The binder covers a mostly helical surface of a bacterial bAvd-like domain-containing protein, where leucines and aromatic rings lie among charged and polar side chains. All structures and binding outcomes here are computer predictions, not measurements.

Target sequence: MNHIPIFAKTYDLLLWLTPTTLKYPREHRFALALRTQQAAFEFNELIVLARKTRDKRDLLLRADARLEQVRLYLRLAHDLKLLNLRQYEYAGRLVAEIGALLGDWMQRVGAQPRGGNDEPR

Starting design, a 75-residue minibinder: MLSLEEFAKIFVEEMRAQGSSLDELIRRLDEALANAPSDSDDPEEIERYRREMERVFLDVWAEDDPEGREEVRRR

Modelled complex:
């Protein structure tokens, strides 16, 4: 189960993200740190559910939204100097890799909004 | 908000449910940390961070199981 790339890379992201956001100053822990952790954990929950569910489309679209939230919150953390450039670049590469794997999965199950889930008219 | 220890409990439980060994847990952790930059370029600070992370996960592994405690002690 952990050998499937999207789950393995998501595990790597959570292993890095959790202690990193816990080290944010107190004034950011209950807002940005908490929101970033929640988005990442909800993403993981959604892809785990999608694997176990026959009708995956809604779950994968919701996972995509959560991953975009993670990307946004990491960018904001960098803009606020909570992450240095190296940390931000590492997290950005992980999120991009996960996003590519998610996109491939969504395409296979017809979860892409642009022409992926409707017949031509 | 999950503390690091609470987070480690979730991951250790998941790893154990999959039948993963302590060695596999450490390998995954080392891999994640080797690919993550630290707050510093100082090799000693990077290694201290890695040991801190490893210690948290090892402590959780040992708390859940007497056999796990023995495995951690051997390391």
């Amino acid at each position: 189960m952990n050998h499937i790339p999207i789950f393995a890379k998501t595990y790597d992201l959570l292993l890095w993200l959790t202690p990193t956001t816990l080290k944010y100053p107190r004034e950011h822990r209950f807002a940005l740190a908490l929101r970033t952790q929640q988005a990442a954990f909800e993403f993981n929950e959604l892809i785990v559910l999608a694997r176990k569910t026959r009708d995956k489309r809604d779950l994968l679209l919701r996972a995509d939204a959560r991953l975009e939230q993670v990307r946004l919150y990491l960018r904001l953390a960098h803009d606020l100097k909570l992450l240095n450039l190296r940390q931000y670049e590492y997290a950005g590469r992980l999120v991009a890799e996960i996003g590519a794997l998610l996109g491939d999965w969504m395409q296979r199950v017809g979860a892409q909004p642009r022409g992926g889930n409707d017949e031509p008219r | 908000m999950l503390s690091l220890e609470e987070f480690a409990k979730i991951f250790v439980e998941e790893m154990r449910a999959q039948g993963s060994s302590l060695d596999e847990l450490i390998r995954r952790l080392d891999e994640a940390l080797a690919n993550a930059p630290s707050d510093s370029d100082d090799p000693e600070e990077i290694e201290r961070y890695r040991r801190e992370m490893e210690r948290v996960f090892l402590d959780v592994w040992a708390e859940d199981d007497p056999e796990g405690r023995e495995e951690v002690r051997r390391r």

At the outset, the binder's first helix lays F7 and F11 against a hydrophobic patch around target L15. Its second helix runs from target Y11 toward W16 and Y90, and its third reaches target P19 and K23. Each variant is compared with the working design, meaning the best one so far.

## Variant 1

Binder Q18 grazes target M1, while L29 and N35, on the binder's second helix, rest on target L15 and Y90 respectively. Do Q18->R, L29->F and N35->M together weaken binding?

Prediction: Yes, they do. The binder cannot be placed reliably, so its new contacts are unknown. A phenylalanine ring may crowd target L15, but no single change can be blamed.

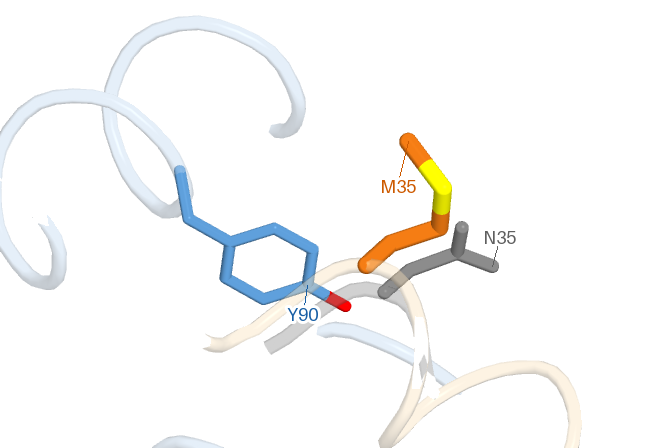
Binder N35->M beside target Y90, with the old side chain gray, the new one orange and the target residue blue. Throughout, dashed lines are the polar contacts of just the one model drawn; some don't hold up in repeat predictions, and the text doesn't count them.

## Variant 2

Consider F7->Y in the binder's first helix, where the ring sits against target L14, L15, T18 and F41. Does it raise, lower or preserve binding?

Prediction: It lowers binding, and the placement is uncertain. Tyrosine adds only a hydroxyl, which may be costly to bury in this largely nonpolar patch.

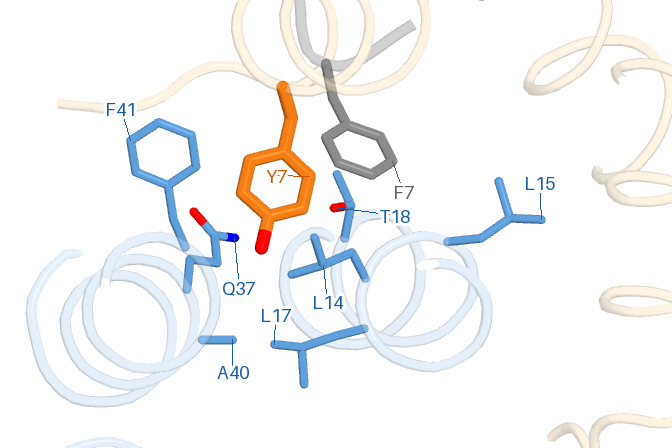
Binder F7->Y among target residues including L14, L15, T18 and F41.

## Variant 3

Binder F7 occupies that patch, while in the second helix A32 meets target L15 and A36 meets target W16 and Y90. If the working design acquires F7->T, A32->R and A36->M, which way does binding move?

Prediction: Downward, most likely. No dependable arrangement emerges. Threonine may underfill the ring's space, and long side chains may not fit where the alanines sit.

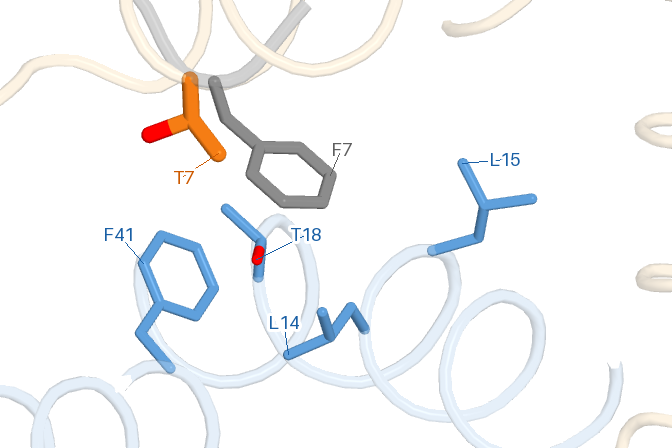
Binder F7->T with target L14, L15, T18 and F41.

## Variant 4

L2, in the binder's opening loop, leans on target F41. Would you keep the L2->Q variant or drop it?

Prediction: Drop it; binding suffers. Where the glutamine settles is unclear, but its polar amide is plausibly a poorer partner for the ring than leucine in this design.

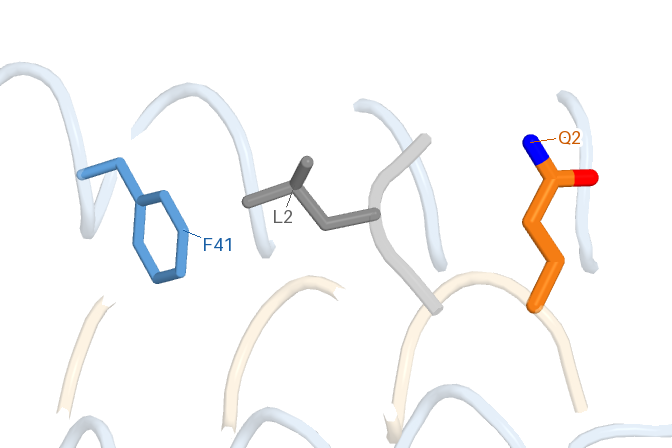
Binder L2->Q beside target F41.

## Variant 5

Binder M1 lies against target L22, R29, L34 and Q37. Binder F7 fills the hydrophobic patch, and A36 touches target W16 and Y90. Do M1->H, F7->L and A36->N favour or disfavour binding?

Prediction: They disfavour it. The new contacts cannot be read with confidence. Two nonpolar side chains become polar and a ring is lost, any of which could loosen the fit.

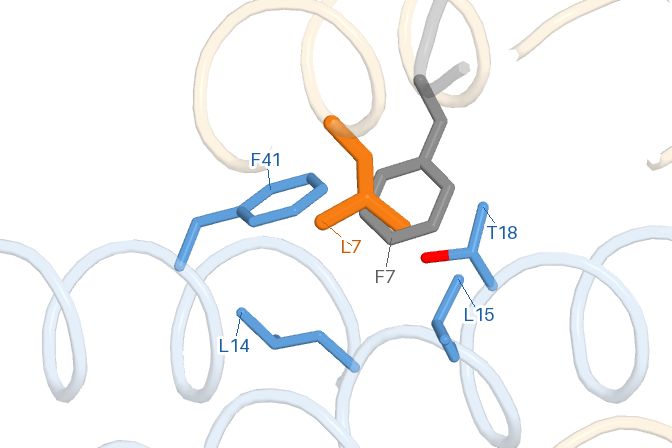
Binder F7->L with target L14, L15, T18 and F41.

## Variant 6

Binder M1 sits by target L22, F7 by target L15 and F41, and Q18 at the target's first residue. Does combining M1->Q, F7->L and Q18->Y weaken binding?

Prediction: Yes, it does, leaving no trustworthy placement. Every variant replacing binder F7 has fared worse, which suggests that phenylalanine suits the site, though only F7->Y tests the position alone.

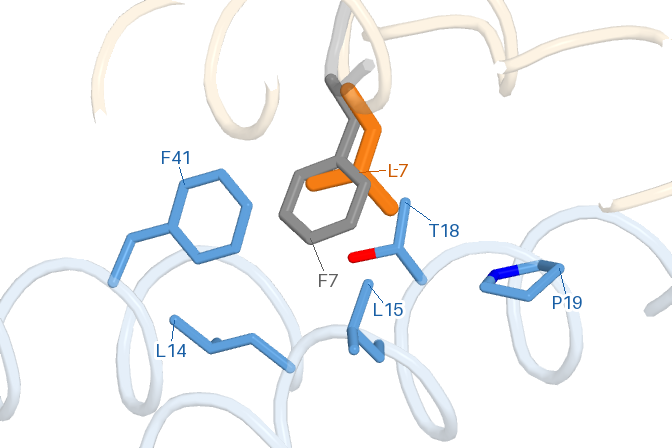
Binder F7->L with target L14, L15, T18, P19 and F41.

## Variant 7

Consider A32->R alone, replacing the binder methyl group that faces target L15. Does it raise, lower or preserve binding?

Prediction: It lowers binding. The resulting geometry is unreliable, but a long, charged arginine probably fits badly where the second helix passes close to a leucine.

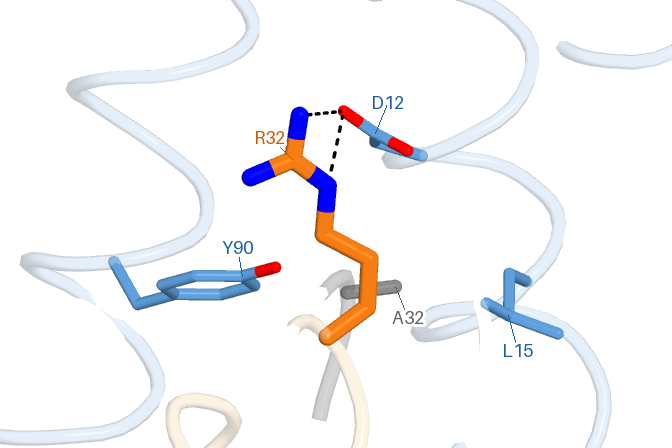
Binder A32->R with target D12, L15 and Y90.

## Variant 8

On the binder's second helix, L25 has no lasting target contact and N35 rests on target Y90. Suppose the working design gains L25->V and N35->M: where does binding go?

Prediction: Downward, most likely, with no clear bound arrangement. Valine branches close to the backbone and suits helices less than leucine does, but the two effects cannot be separated here.

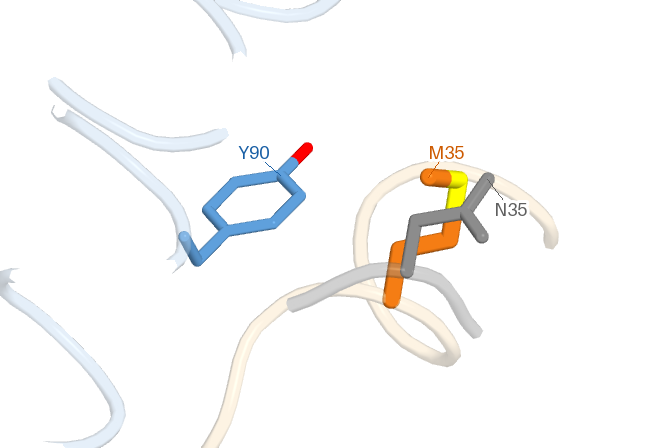
Binder N35->M beside target Y90.

## Variant 9

Q18, at the end of the binder's first helix, only brushes target M1. Would you keep Q18->D or drop it?

Prediction: Either way; binding hardly shifts. The placement is uncertain, though the glutamine may simply have little contact to lose. The starting sequence remains the working design.

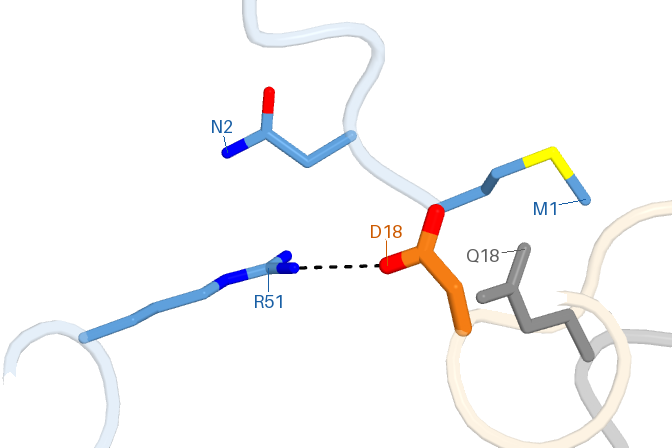
Binder Q18->D with target M1, N2 and R51.

## Variant 10

Binder E14 has no consistent target partner. Binder R28 hydrogen-bonds to the backbone of target A8 and lies against Y11, while binder P37, in a loop, meets target R86, Q87 and Y90. Do E14->Q, R28->L and P37->Q favour or disfavour binding?

Prediction: They disfavour it, and the new contacts are unresolved. Leucine cannot make arginine's side-chain hydrogen bond, which is one possible cause among the three changes.

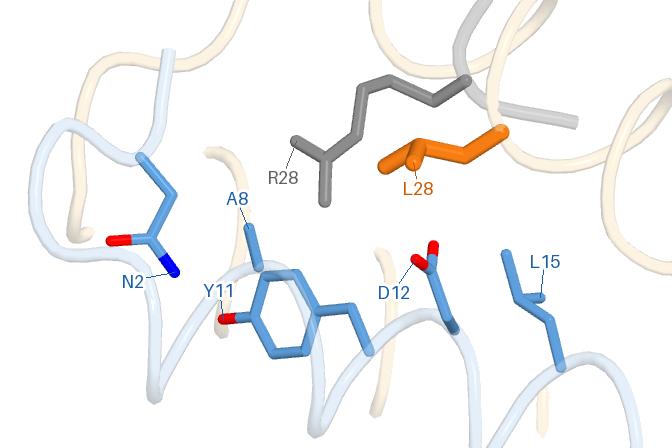
Binder R28->L with target residues including A8, Y11 and D12.

## Variant 11

M15, in the binder's first helix, makes no stable target contact, and binder N35 touches target Y90. Do M15->A and N35->M weaken binding?

Prediction: No, they strengthen it greatly, and both enter the working design. The binder shifts on the target. Its A15 meets target Y11, while M35 lies against target R86 and Y90 and makes a backbone hydrogen bond with W16.

Binder F11 gains a backbone hydrogen bond with target Y11, binder L25 reaches the same tyrosine, and binder E31 meets target Y90. Binder M1, L2 and F7 let go of target Q37, F41 and L14 respectively.

The smaller alanine may let the helices settle around target Y11, while methionine offers Y90 a flexible nonpolar surface. N35->M also appears in two losing variants, so context seems to matter, and neither change earns the credit alone.

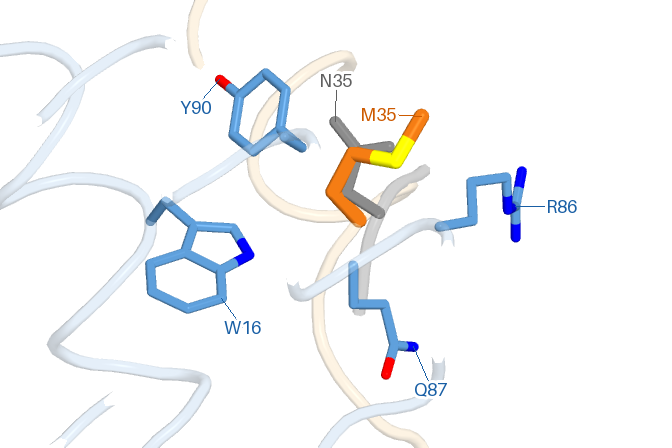
Binder N35->M with target W16, R86, Q87 and Y90.

## Variant 12

Consider L33->M in the binder's second helix, where the leucine now rests on target P19. Does it raise, lower or preserve binding?

Prediction: It lowers binding sharply, and the binder loses its well-defined placement. Both side chains are hydrophobic, so leucine's branched shape probably matters, either against the proline or within the binder.

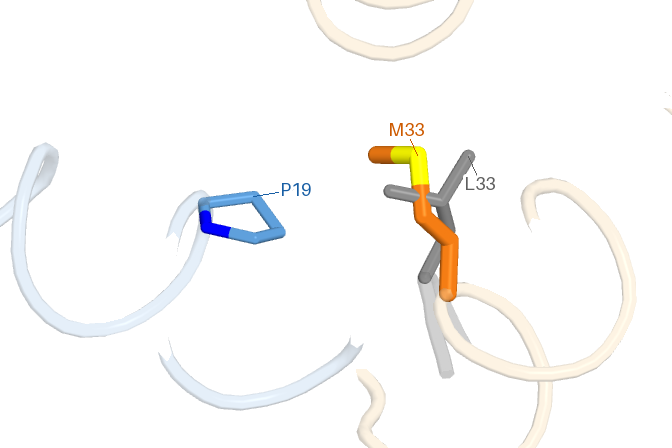
Binder L33->M beside target P19.

## Variant 13

Binder Q18 now hydrogen-bonds to the backbone of target F7, while binder loop residues L2 and D42 have no regular target contact. If the working design takes on L2->K, Q18->M and D42->E, which way does binding move?

Prediction: Upward, most likely, and all three are carried forward. Binder M18 nestles against target F7, A8 and Y11, while K2 and E42 stay unengaged. Binder M1 picks up target R29 and L34, and binder F7 picks up target F41. The binder's A15 and E31 lose target Y11 and Y90, and its R28 loses the bond to target A8.

Methionine's fit against aromatic rings is a plausible source of the gain, although no variant isolates it.

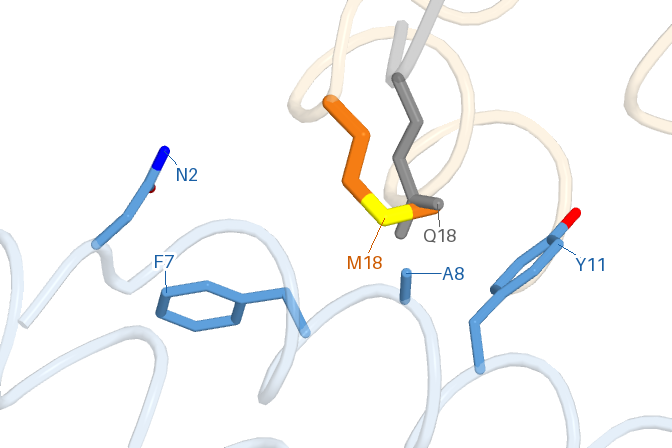
Binder Q18->M with target N2, F7, A8 and Y11.

## Variant 14

S40 lies in the loop between the binder's second and third helices, without a steady hold on the target. Would you keep S40->P or drop it?

Prediction: Drop it; binding suffers badly. The proline has no target partner either, but nearby contacts rearrange. Binder A36 loses backbone hydrogen bonds with target K23 and Q87, and binder D41 leaves K23. In exchange, binder D39 forms a salt bridge with K23, binder E45 touches that lysine, and binder P37 meets target T20. Proline's restricted backbone may force the loop into a less suitable shape.

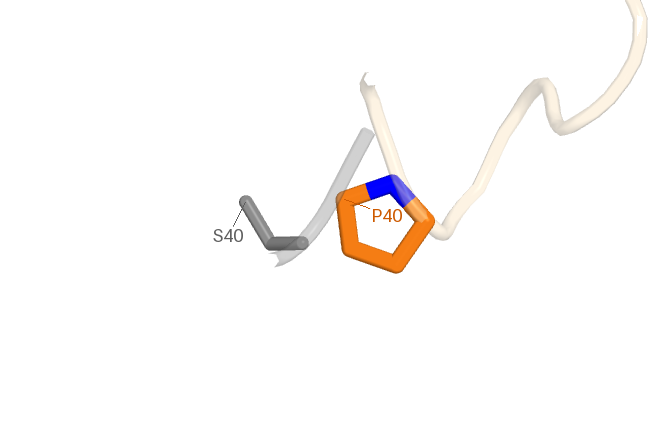
Binder S40->P, with no target residue near enough to draw.

## Variant 15

Binder A32 now tucks against target L15 and W16. Does A32->G favour or disfavour binding?

Prediction: It disfavours binding. G32 only skims target W16, although binder A34 and P37 gain backbone hydrogen bonds with target R86 and Q87 respectively. Losing the methyl probably leaves a gap and loosens the helix. Given the earlier arginine result, this site seems to suit a small nonpolar side chain.

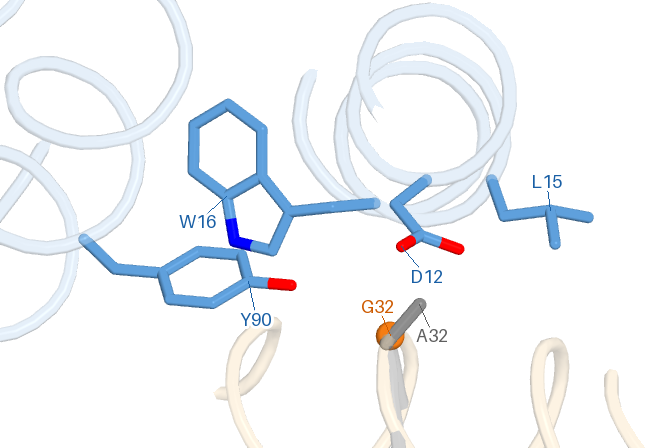
Binder A32->G with target D12, L15, W16 and Y90.

## Variant 16

Binder P37, just past the second helix, now makes only glancing contact with target K23, N84 and Q87. Does P37->Q weaken binding?

Prediction: No, it strengthens it, and the change joins the working design. Binder Q37 and A34 both gain backbone hydrogen bonds with target R86. Removing the proline ring may free the backbone to approach that arginine. The same change is part of the losing variant 10, but there it has different companions and precedes the binder's shift.

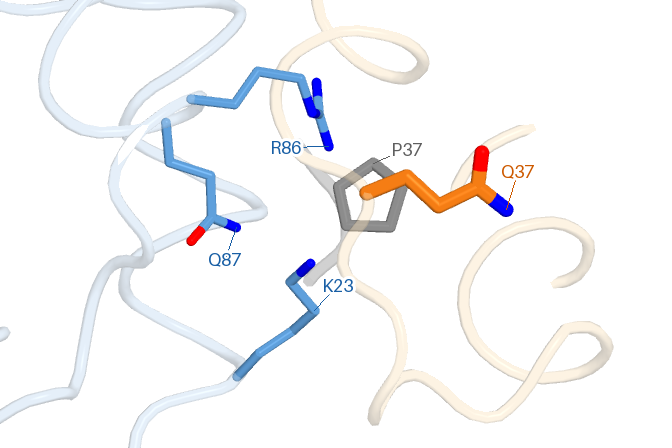
Binder P37->Q with target K23, R86 and Q87.

## Variant 17

Consider E31->K and W61->M, in the binder's second and third helices, where neither residue holds a persistent target contact. Do they raise, lower or preserve binding?

Prediction: They lower it. K31 just grazes target Y90 and M61 stays off the interface, so the contacts do not explain the loss. Reversing a charge or removing a large ring might disturb the binder itself.

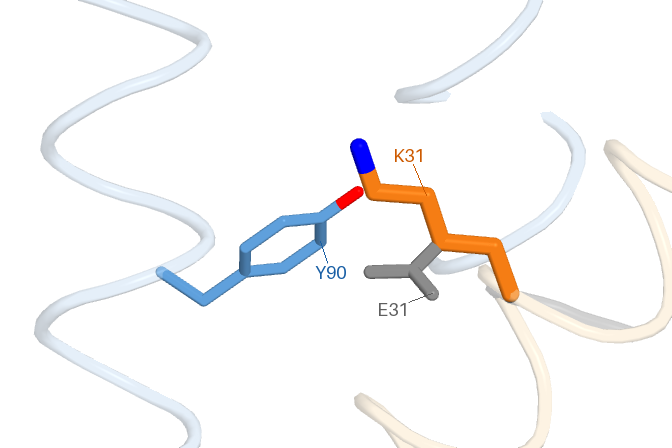
Binder E31->K beside target Y90.

## Variant 18

Binder L25, in the second helix, now presses on target Y11. If the working design acquires L25->V alone, which way does binding move?

Prediction: Steeply downward, most likely, with no reliable placement. Valine may be too short to reach the tyrosine. Its poorer fit in helices could also contribute, both here and in variant 8, where the leucine has no firm target contact.

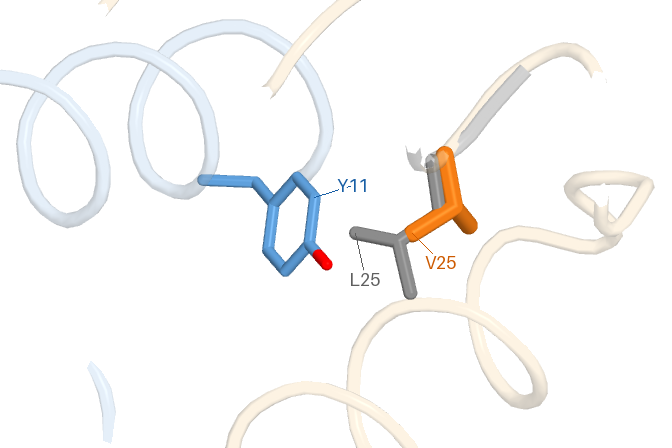
Binder L25->V beside target Y11.

## What the predictions favour

The best design overall is variant 16, which carries L2->K, M15->A, Q18->M, N35->M, P37->Q and D42->E. It is predicted to bind far better than the start, with a confidently modelled interface.

Its sequence: MKSLEEFAKIFVEEARAMGSSLDELIRRLDEALAMAQSDSDEPEEIERYRREMERVFLDVWAEDDPEGREEVRRR

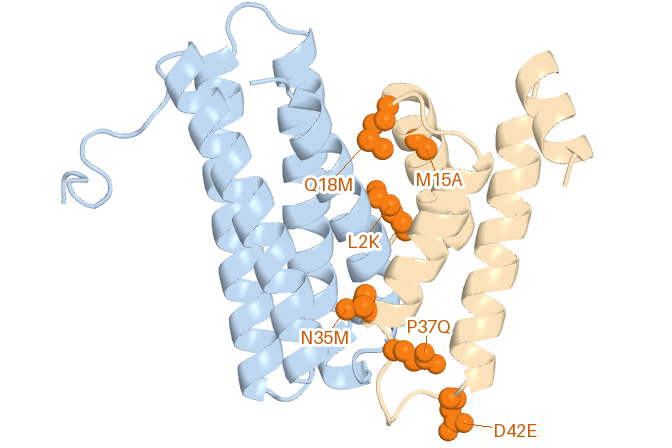
The whole final complex, with the target pale blue, the binder pale orange and side chains that differ from the start as orange spheres.

The predictions favour a closely fitted hydrophobic centre. Binder F7 and F11 supply rings against target T18 and F41, with F11 also covering Y11, L14 and L15. Methionine at binder position 18 and leucine at 25 flank target Y11. A small alanine at 32 fits against target L15 and W16, leucine at 33 covers target P19, and methionine at 35 lies on target Y90.

Polar contacts border this centre in the model. Binder E14 hydrogen-bonds to target N44, and binder R28 and D41 form salt bridges with target D12 and K23 respectively. Binder residues 34 to 37 make backbone hydrogen bonds with target W16, K23, R86 and Q87, so the chain's shape appears important there.

The predictions argue against proline at binder positions 37 and 40, against arginine or glycine at 32, and against replacing F7, even with tyrosine. At 25 and 33 they favour keeping leucine, since even the similar hydrophobic side chains tried there carry a large predicted cost.